# Tuning a minibinder against a Pseudoalteromonas metal-binding protein

The starting design was an 85-residue minibinder that rested its third and fourth helices against a mostly loop-built surface of a metal-binding protein from Pseudoalteromonas.

Target sequence: MRVFSKLIFSLTLFLSFFSNNSFAQSKTIELLVAKTPTCGCCTLWLDHLTSQNIKVEGKNFSHPQMSEIKSQYGIEARFRSCHTAVHADGFAFEGHVPAKFIKQFLQSPPENTIGLSVPAMPLGSPGMEIDERFQAYKVLLLKKDGSYEVFAEVNSYKEQF

Starting binder: DLFDYYFSLLKEKMKKLDIKVSKEQLEEIKKLLKKFAERADQSDELEELAERTFQSMVEYLEVFKKKGASNDELINIIFEFLENW

The two are predicted to dock like this:
């Protein structure tokens, strides 16, 4: 009886240990990116995401279709850019958002948020690199009620990594 | 009028860079630029973003022209900047 009790205790500990390890495994981030067929800066942004270990698939839409997609995600005109990336959990990433901030957002998404936006196309943002030129910009946290917060301020090229 | 302001600046830049536009392309540029200006006029924040976006477009056109971009590539840059912000 005492040997049987010790074996049962040891087996239970091993099973608990293996079960805990199974739930700690992280998953690769995967985004579907809506863009137009001829958007060069969109393609360069996809390359940036790939270089940062985010799996991406680009899908081409017409300009009216792009506008409709942005409206469906609640992305108002003042937050818009040339492309819209979407995550399976329903979050959107509008424009040239650095992969660093996409990862930070997805680790712990705030309640009642649409996702992140970099409005317009700031020079030097990922996919918008042009010589040594850099335009400081903000990464905005978009909320479902139509408000926003500043998620990050990007004042130099190196801060994007 | 923000449309007249931006259209005048864009016409001057297209002439300076020898960007040739068809009648159809010019009408599309005017359509997009009108929407661009209308968005810019909605708030001080959007007016500032529009000015920054327009300056970024101009710098892009200048650099790409110097690097030998085709006329169609330069026109596509104009469309992308005006339509997608």
């Amino acid at each position: 009886m005492r040997v049987f009790s010790k074996l049962i205790f040891s087996l239970t500990l091993f099973l608990s240990f293996f079960s805990n390890n199974s739930f700690a495994q992280s998953k690769t981030i995967e985004l579907l990116v809506a863009k137009t067929p001829t958007c060069g800066c969109c393609t360069l942004w996809l390359d940036h995401l790939t270089s940062q270990n985010i799996k991406v698939e680009g899908k081409n839409f017409s300009h009216p279709q792009m506008s409709e997609i942005k409206s469906q995600y609640g992305i108002e005109a003042r937050f818009r850019s040339c492309h819209t990336a979407v995550h399976a959990d329903g979050f959107a990433f509008e424009g040239h958002v650095p992969a660093k901030f996409i990862k930070q957002f997805l680790q712990s998404p705030p309640e009642n948020t649409i996702g992140l936006s970099v409005p317009a196309m700031p020079l030097g943002s990922p996919g918008m690199e042009i010589d040594e030129r850099f335009q400081a910009y903000k990464v905005l946290l978009l909320k479902k009620d139509g408000s926003y917060e500043v998620f990050a301020e990007v004042n130099s090229y190196k801060e994007q990594f | 009028d923000l449309f007249d302001y931006y259209f005048s600046l864009l016409k001057e830049k297209m002439k300076k860079l020898d960007i040739k536009v068809s009648k159809e392309q010019l009408e599309e540029i005017k359509k997009l630029l009108k929407k661009f200006a209308e968005r810019a006029d909605q708030s001080d924040e959007l007016e500032e973003l529009a000015e920054r976006t327009f300056q970024s477009m101009v710098e892009y056109l200048e650099v790409f022209k110097k690097k030998g971009a085709s006329n169609d590539e330069l026109i596509n840059i104009i469309f992308e900047f005006l339509e997608n912000w």

Helix 3 ran past the target's Arg78, Leu123, Ile130 and Arg133, while helix 4 reached Cys39, His63 and Met121. Each mutant was built on the incumbent, the best design so far, and compared with it. All structures and binding effects here are model predictions, not experimental findings.

## 1. R52M and E80N

Carrying R52M and E80N, the modelled complex appeared about as stable as the starting one. On the binder, Met52 gave up arginine's hydrogen bond to the target's Ala136 backbone but added packing against Pro122. Asn80 lost glutamate's contact with the target's Cys39 and only grazed Thr38 and Gly40. Neither mutation was kept.

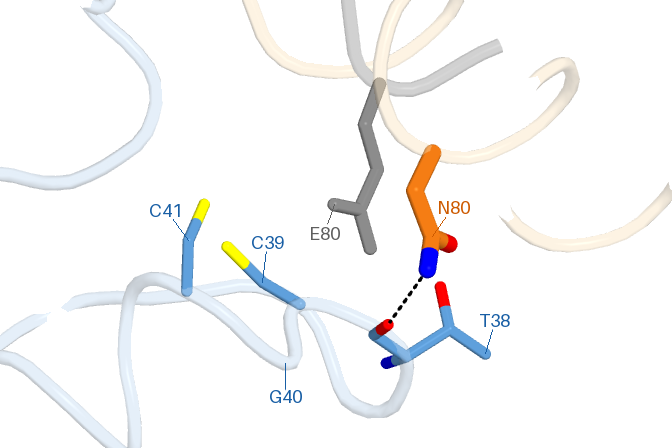
E80N near the target's Thr38, Cys39 and Gly40, with the old side chain gray, the new one orange and target residues blue, as in every close-up. These views use one predicted model apiece and draw its polar contacts as dashes; the description keeps to bonds found in a majority of the models.

## 2. E80D

Following E80D, predicted binding was essentially unaltered, and the incumbent stayed. The shorter acid merely brushed the target's Thr38, Cys39 and Gly40, suggesting that glutamate's packing on Cys39 had contributed little.

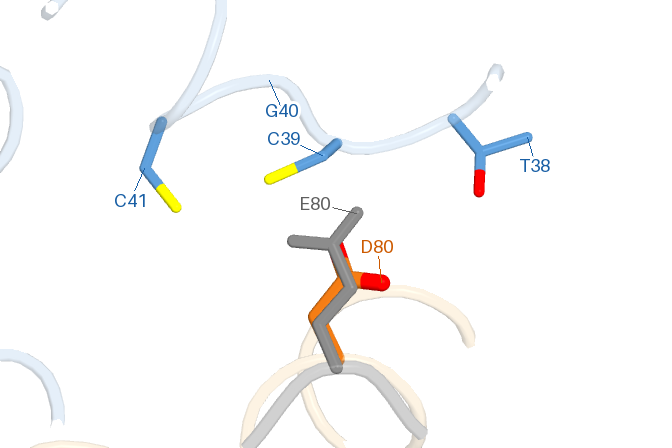
E80D beside the target's Thr38, Cys39, Gly40 and Cys41.

## 3. E45K and R52K

Introducing E45K and R52K decreased the binder's predicted affinity, and the mutant had no reliable pose. Lys45 may have put a positive charge near the target's Arg78, and Lys52 may have lacked arginine's hold on Ala136, but neither idea could be checked.

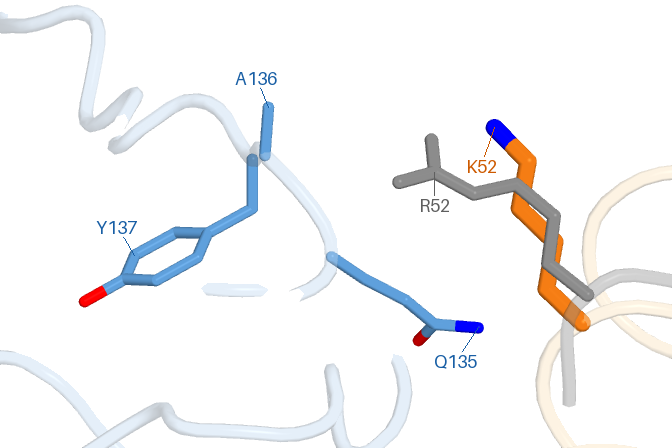
R52K with the target's Gln135, Ala136 and Tyr137.

## 4. L46M and S56A

Carrying L46M and S56A, the modelled complex appeared far more stable, and this mutant became the incumbent. Met46 kept leucine's contact with the target's Arg78 and also reached Ala77. Ala56 shed serine's hydrogen bond to the target's Gln135 but stayed against Leu123, a greasy neighbor that plausibly suited a methyl group better.

Elsewhere, the binder's Leu49 settled against Arg78, Arg52 made a backbone hydrogen bond with Gln135, and Glu62 formed a salt bridge with Arg133. The gain could not be assigned to either mutation alone.

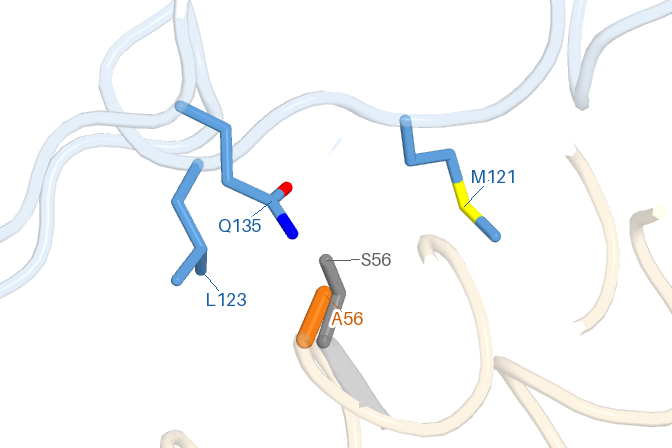
S56A among the target's Met121, Leu123 and Gln135.

## 5. Y60T and F81I

Following Y60T and F81I, predicted binding was sharply reduced, with no trustworthy pose. In the incumbent, Tyr60 lay against the target's Leu123, Met128 and Ile130 and hydrogen-bonded to the Met128 backbone, while Phe81 covered Met121 and Met128. Smaller, branched side chains probably could not fill the space left by those rings.

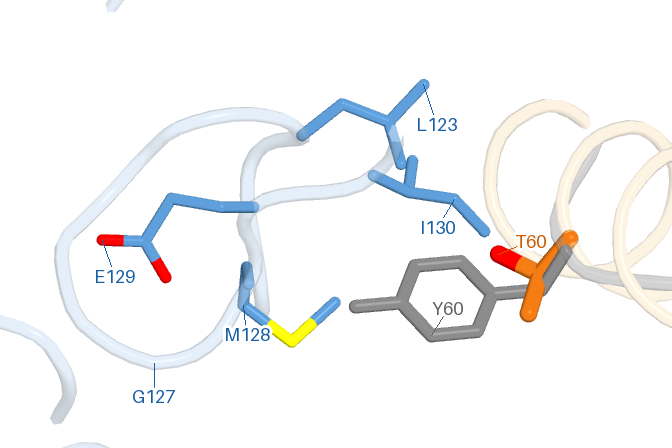
Y60T overlaid on the incumbent's pose, near the target's Leu123, Met128 and Ile130.

## 6. Y60M

Introducing Y60M decreased predicted affinity. Methionine still touched the target's Met128 and Ile130, but lost Leu123 and the backbone hydrogen bond. A new contact between the binder's Glu80 and the target's Cys39 did not compensate. Hydrophobicity alone seemed insufficient at position 60.

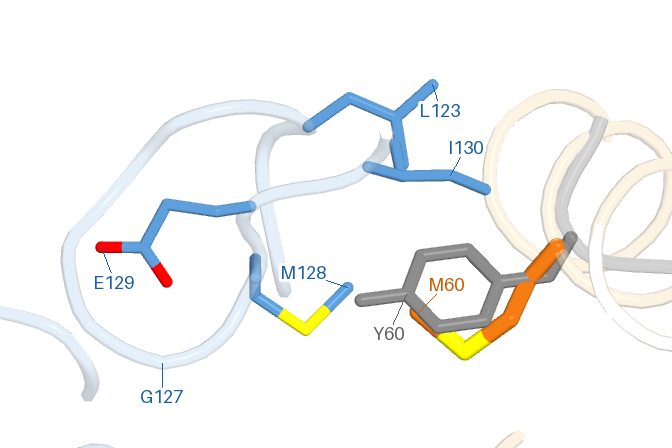
Y60M alongside the target's Leu123, Met128 and Ile130.

## 7. Y60V and V63D

Carrying Y60V and V63D, the modelled complex appeared much less stable. Of tyrosine's target partners, Val60 retained only Ile130. Asp63 also touched Ile130, but lost valine's packing on Arg133 and brought a negative charge close to the target's Asp131. The binder's Glu62 salt bridge vanished, as did packing by Phe64 and Trp85. Poorer filling and charge repulsion may both have contributed.

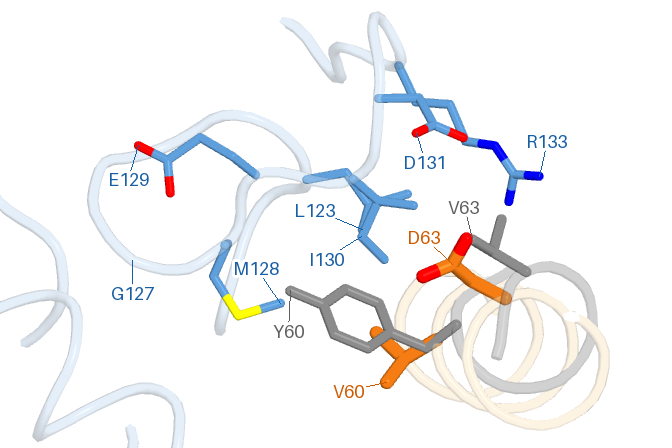
Y60V and V63D with the target's Leu123, Met128, Ile130, Asp131 and Arg133.

## 8. R52I and E80Y

Following R52I and E80Y, predicted binding was greatly reduced. Ile52 lost arginine's hydrogen bonds to the target's Gln135 and Ala136 and hardly touched the surface. Tyr80 traded glutamate's hydrogen bond to the target's Gly40 backbone for one to Cys41, and packed against Cys39, Cys41 and Met121. Those added contacts either failed to offset Ile52 or were themselves a poor fit.

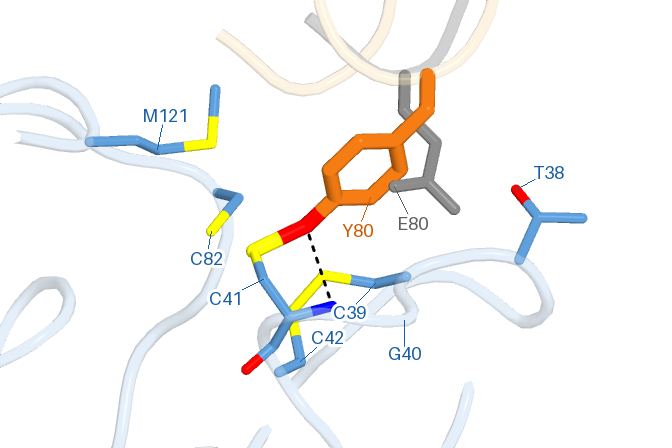
E80Y among the target's Cys39, Gly40, Cys41 and Met121.

## 9. M46Q and A56S

Introducing M46Q and A56S decreased predicted affinity substantially. Gln46 kept the target's Ala77 but let go of Arg78. Ser56 stayed on Leu123 and gained a hydrogen bond to the target's Met121 backbone, while the binder's Arg52 lost its backbone bond with Gln135. Together with mutant 4, this suggested a preference for alanine at 56, although position 46 changed both times.

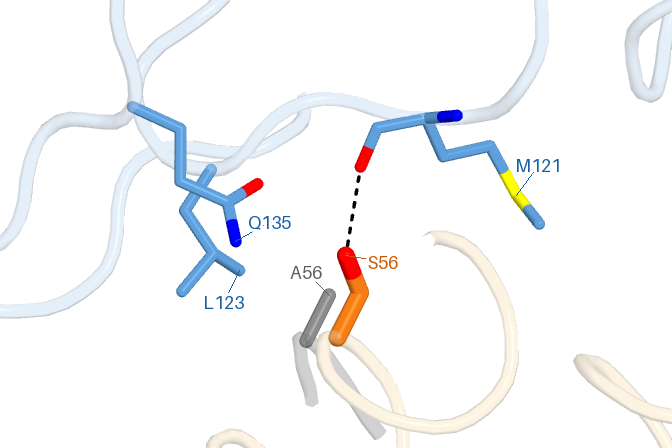
A56S next to the target's Met121, Leu123 and Gln135.

## 10. E59F

Carrying E59F, the modelled complex appeared less stable. Phenylalanine kept glutamate's packing on the target's Leu123 and Arg133 and added Ile130, but could not form its salt bridge with Arg133. The binder's Glu62 and Val63 lost their hold on that arginine too. Charge pairing apparently mattered more here than extra hydrophobic surface.

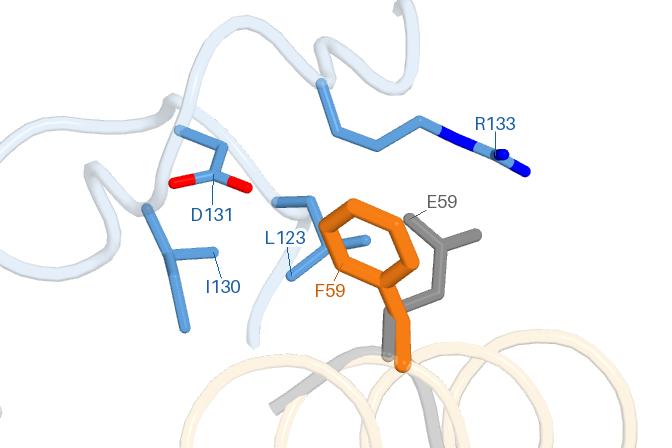
E59F facing the target's Leu123, Ile130 and Arg133.

## 11. R52T and Y60M

Following R52T and Y60M, predicted binding was steeply reduced. Thr52 scarcely reached the target's Gln135 and lost both of arginine's hydrogen bonds, while Met60 held only Ile130. Y60M alone had cost less on the same incumbent, so the short threonine probably added to the damage.

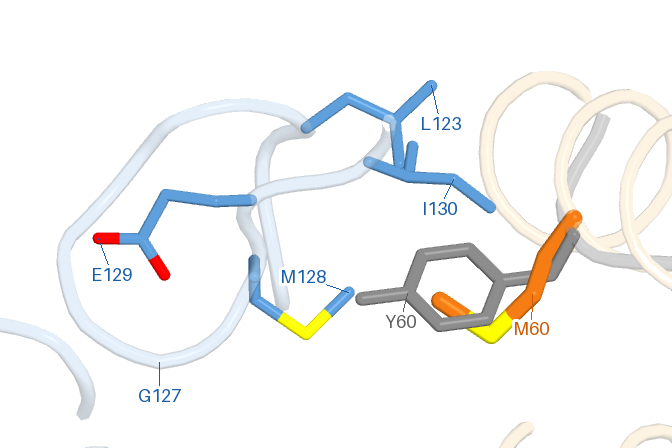
Y60M near the target's Leu123, Met128 and Ile130.

## 12. F81M

Introducing F81M decreased predicted affinity by a wide margin. Methionine touched the same target residues as phenylalanine, Met121 and Met128, though the binder's Trp85 came off Ala120. The contacts hardly explained so large a drop. A flat, rigid ring may simply have fitted against the target's methionines better than a flexible chain.

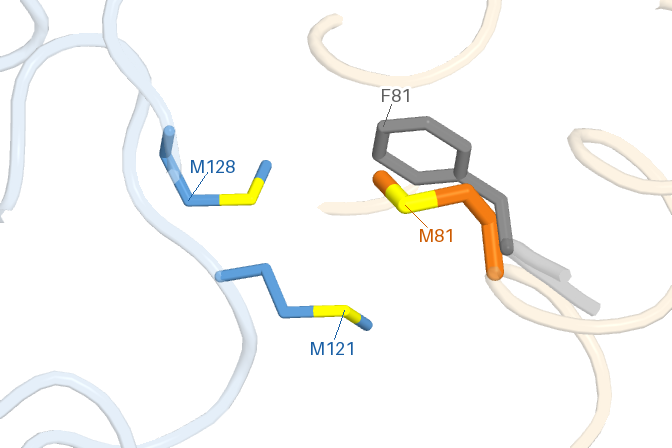
F81M against the target's Met121 and Met128.

## 13. E80S and F81I

Carrying E80S and F81I, the complex was predicted to be far less stable and could not be posed reliably. The mutations removed the glutamate that bonded to the target's Gly40 backbone and the ring that covered Met121 and Met128. Mutants 2 and 12 made the ring the likelier cause, though this pair could not establish it.

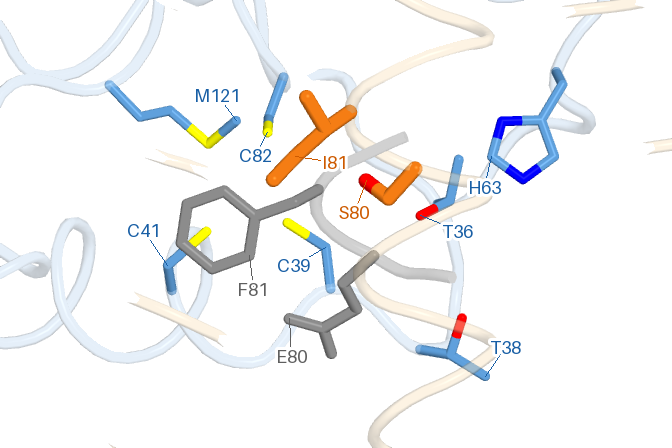
E80S and F81I with the target's Cys39, Cys41, Cys82 and Met121.

## 14. M46T and R52M

Following M46T and R52M, predicted binding was enhanced, and the mutant became the incumbent. Thr46 kept the target's Ala77 but lost Arg78. Met52 dropped the hydrogen bond to Ala136, retained the backbone bond with Gln135 and packed onto the target's Pro122. The binder's Trp85 also gained a hydrogen bond to the target's Arg80 backbone.

Methionine's long, unbranched chain may have reached the proline better than isoleucine or threonine could. Still, R52M had brought no net gain in mutant 1, and it was never tested alone.

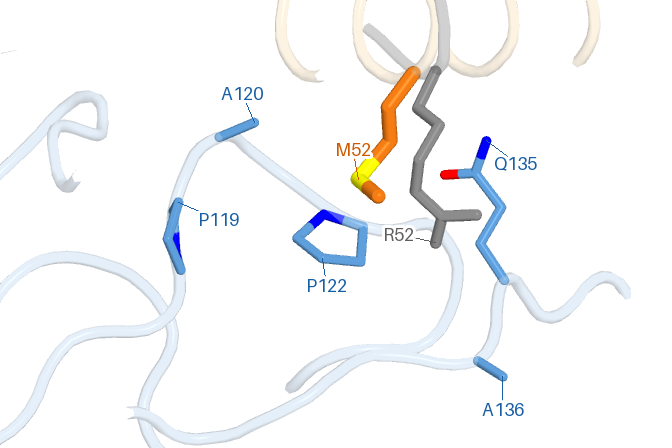
R52M beside the target's Pro122, Gln135 and Ala136.

## 15. Y60M

Introducing Y60M into this incumbent decreased predicted affinity markedly. Methionine again kept the target's Met128 and Ile130 while losing Leu123 and the backbone hydrogen bond. The binder's Glu45 slipped off Arg78, and Trp85 lost its new bond. Tyrosine's ring and hydroxyl may therefore have helped seat the wider interface.

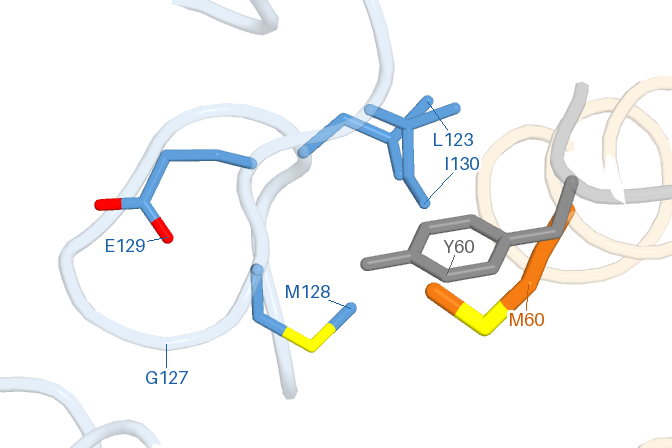
Y60M with the target's Leu123, Met128 and Ile130.

## 16. L49N

Carrying L49N, the modelled complex appeared more stable, and the mutation was kept. Leucine had packed on the target's Arg78, Pro119 and Ala120. Asparagine retained only the Ala120 packing but hydrogen-bonded to the Arg78 backbone. Satisfying that polar group seemed worth more than the lost nonpolar contact.

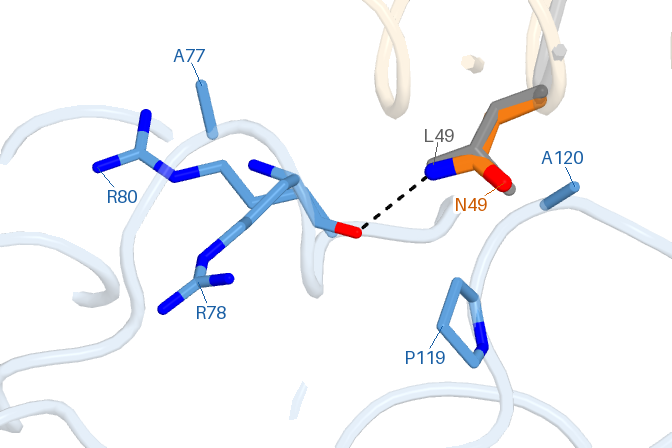
L49N among the target's Arg78, Pro119 and Ala120.

## What the target wanted

Mutant 16 was the best design overall, combining L46T, L49N, R52M and S56A. Its predicted binding was far better than the starting design's, and its interface was modelled with confidence.

Final binder: DLFDYYFSLLKEKMKKLDIKVSKEQLEEIKKLLKKFAERADQSDETEENAEMTFQAMVEYLEVFKKKGASNDELINIIFEFLENW

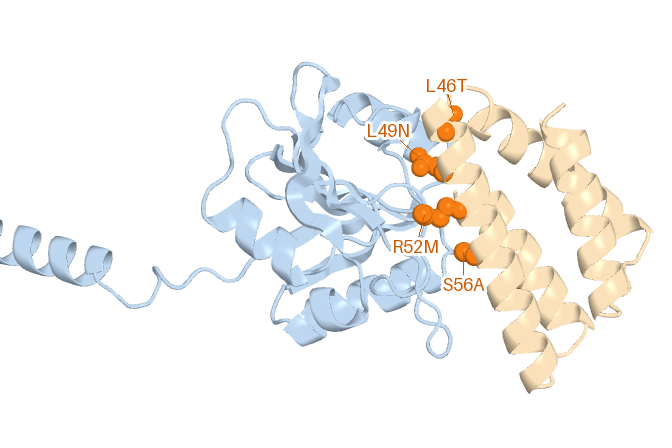
The final complex, with the target pale blue, the binder pale orange and side chains that differ from the start shown as orange spheres.

The predictions favored an aromatic core: the binder's Tyr60 and Phe81 over the target's Met121, Leu123, Met128 and Ile130, with tyrosine also bonding to the backbone. Beside it, they favored acidic Glu59 facing the target's Arg133, supported by Glu62. Near the target's Arg78, they preferred a small hydrogen-bonding amide at binder position 49.

With less certainty, since the mutations came in pairs, they favored little Ala56 against Leu123, long Met52 on Pro122 and Ala120, and Thr46, which ended up touching both Ala77 and Arg78. Position 80 tolerated a shorter acid in the starting design.

The models argued against replacing either aromatic ring with a nonaromatic side chain, or trading the charge at 59 for bulk. More tentatively, they disfavored branched residues at 52, serine at 56, an acid at 63 near the target's Asp131, and a positive charge at 45, where glutamate paired with the target's Arg78 in the final design.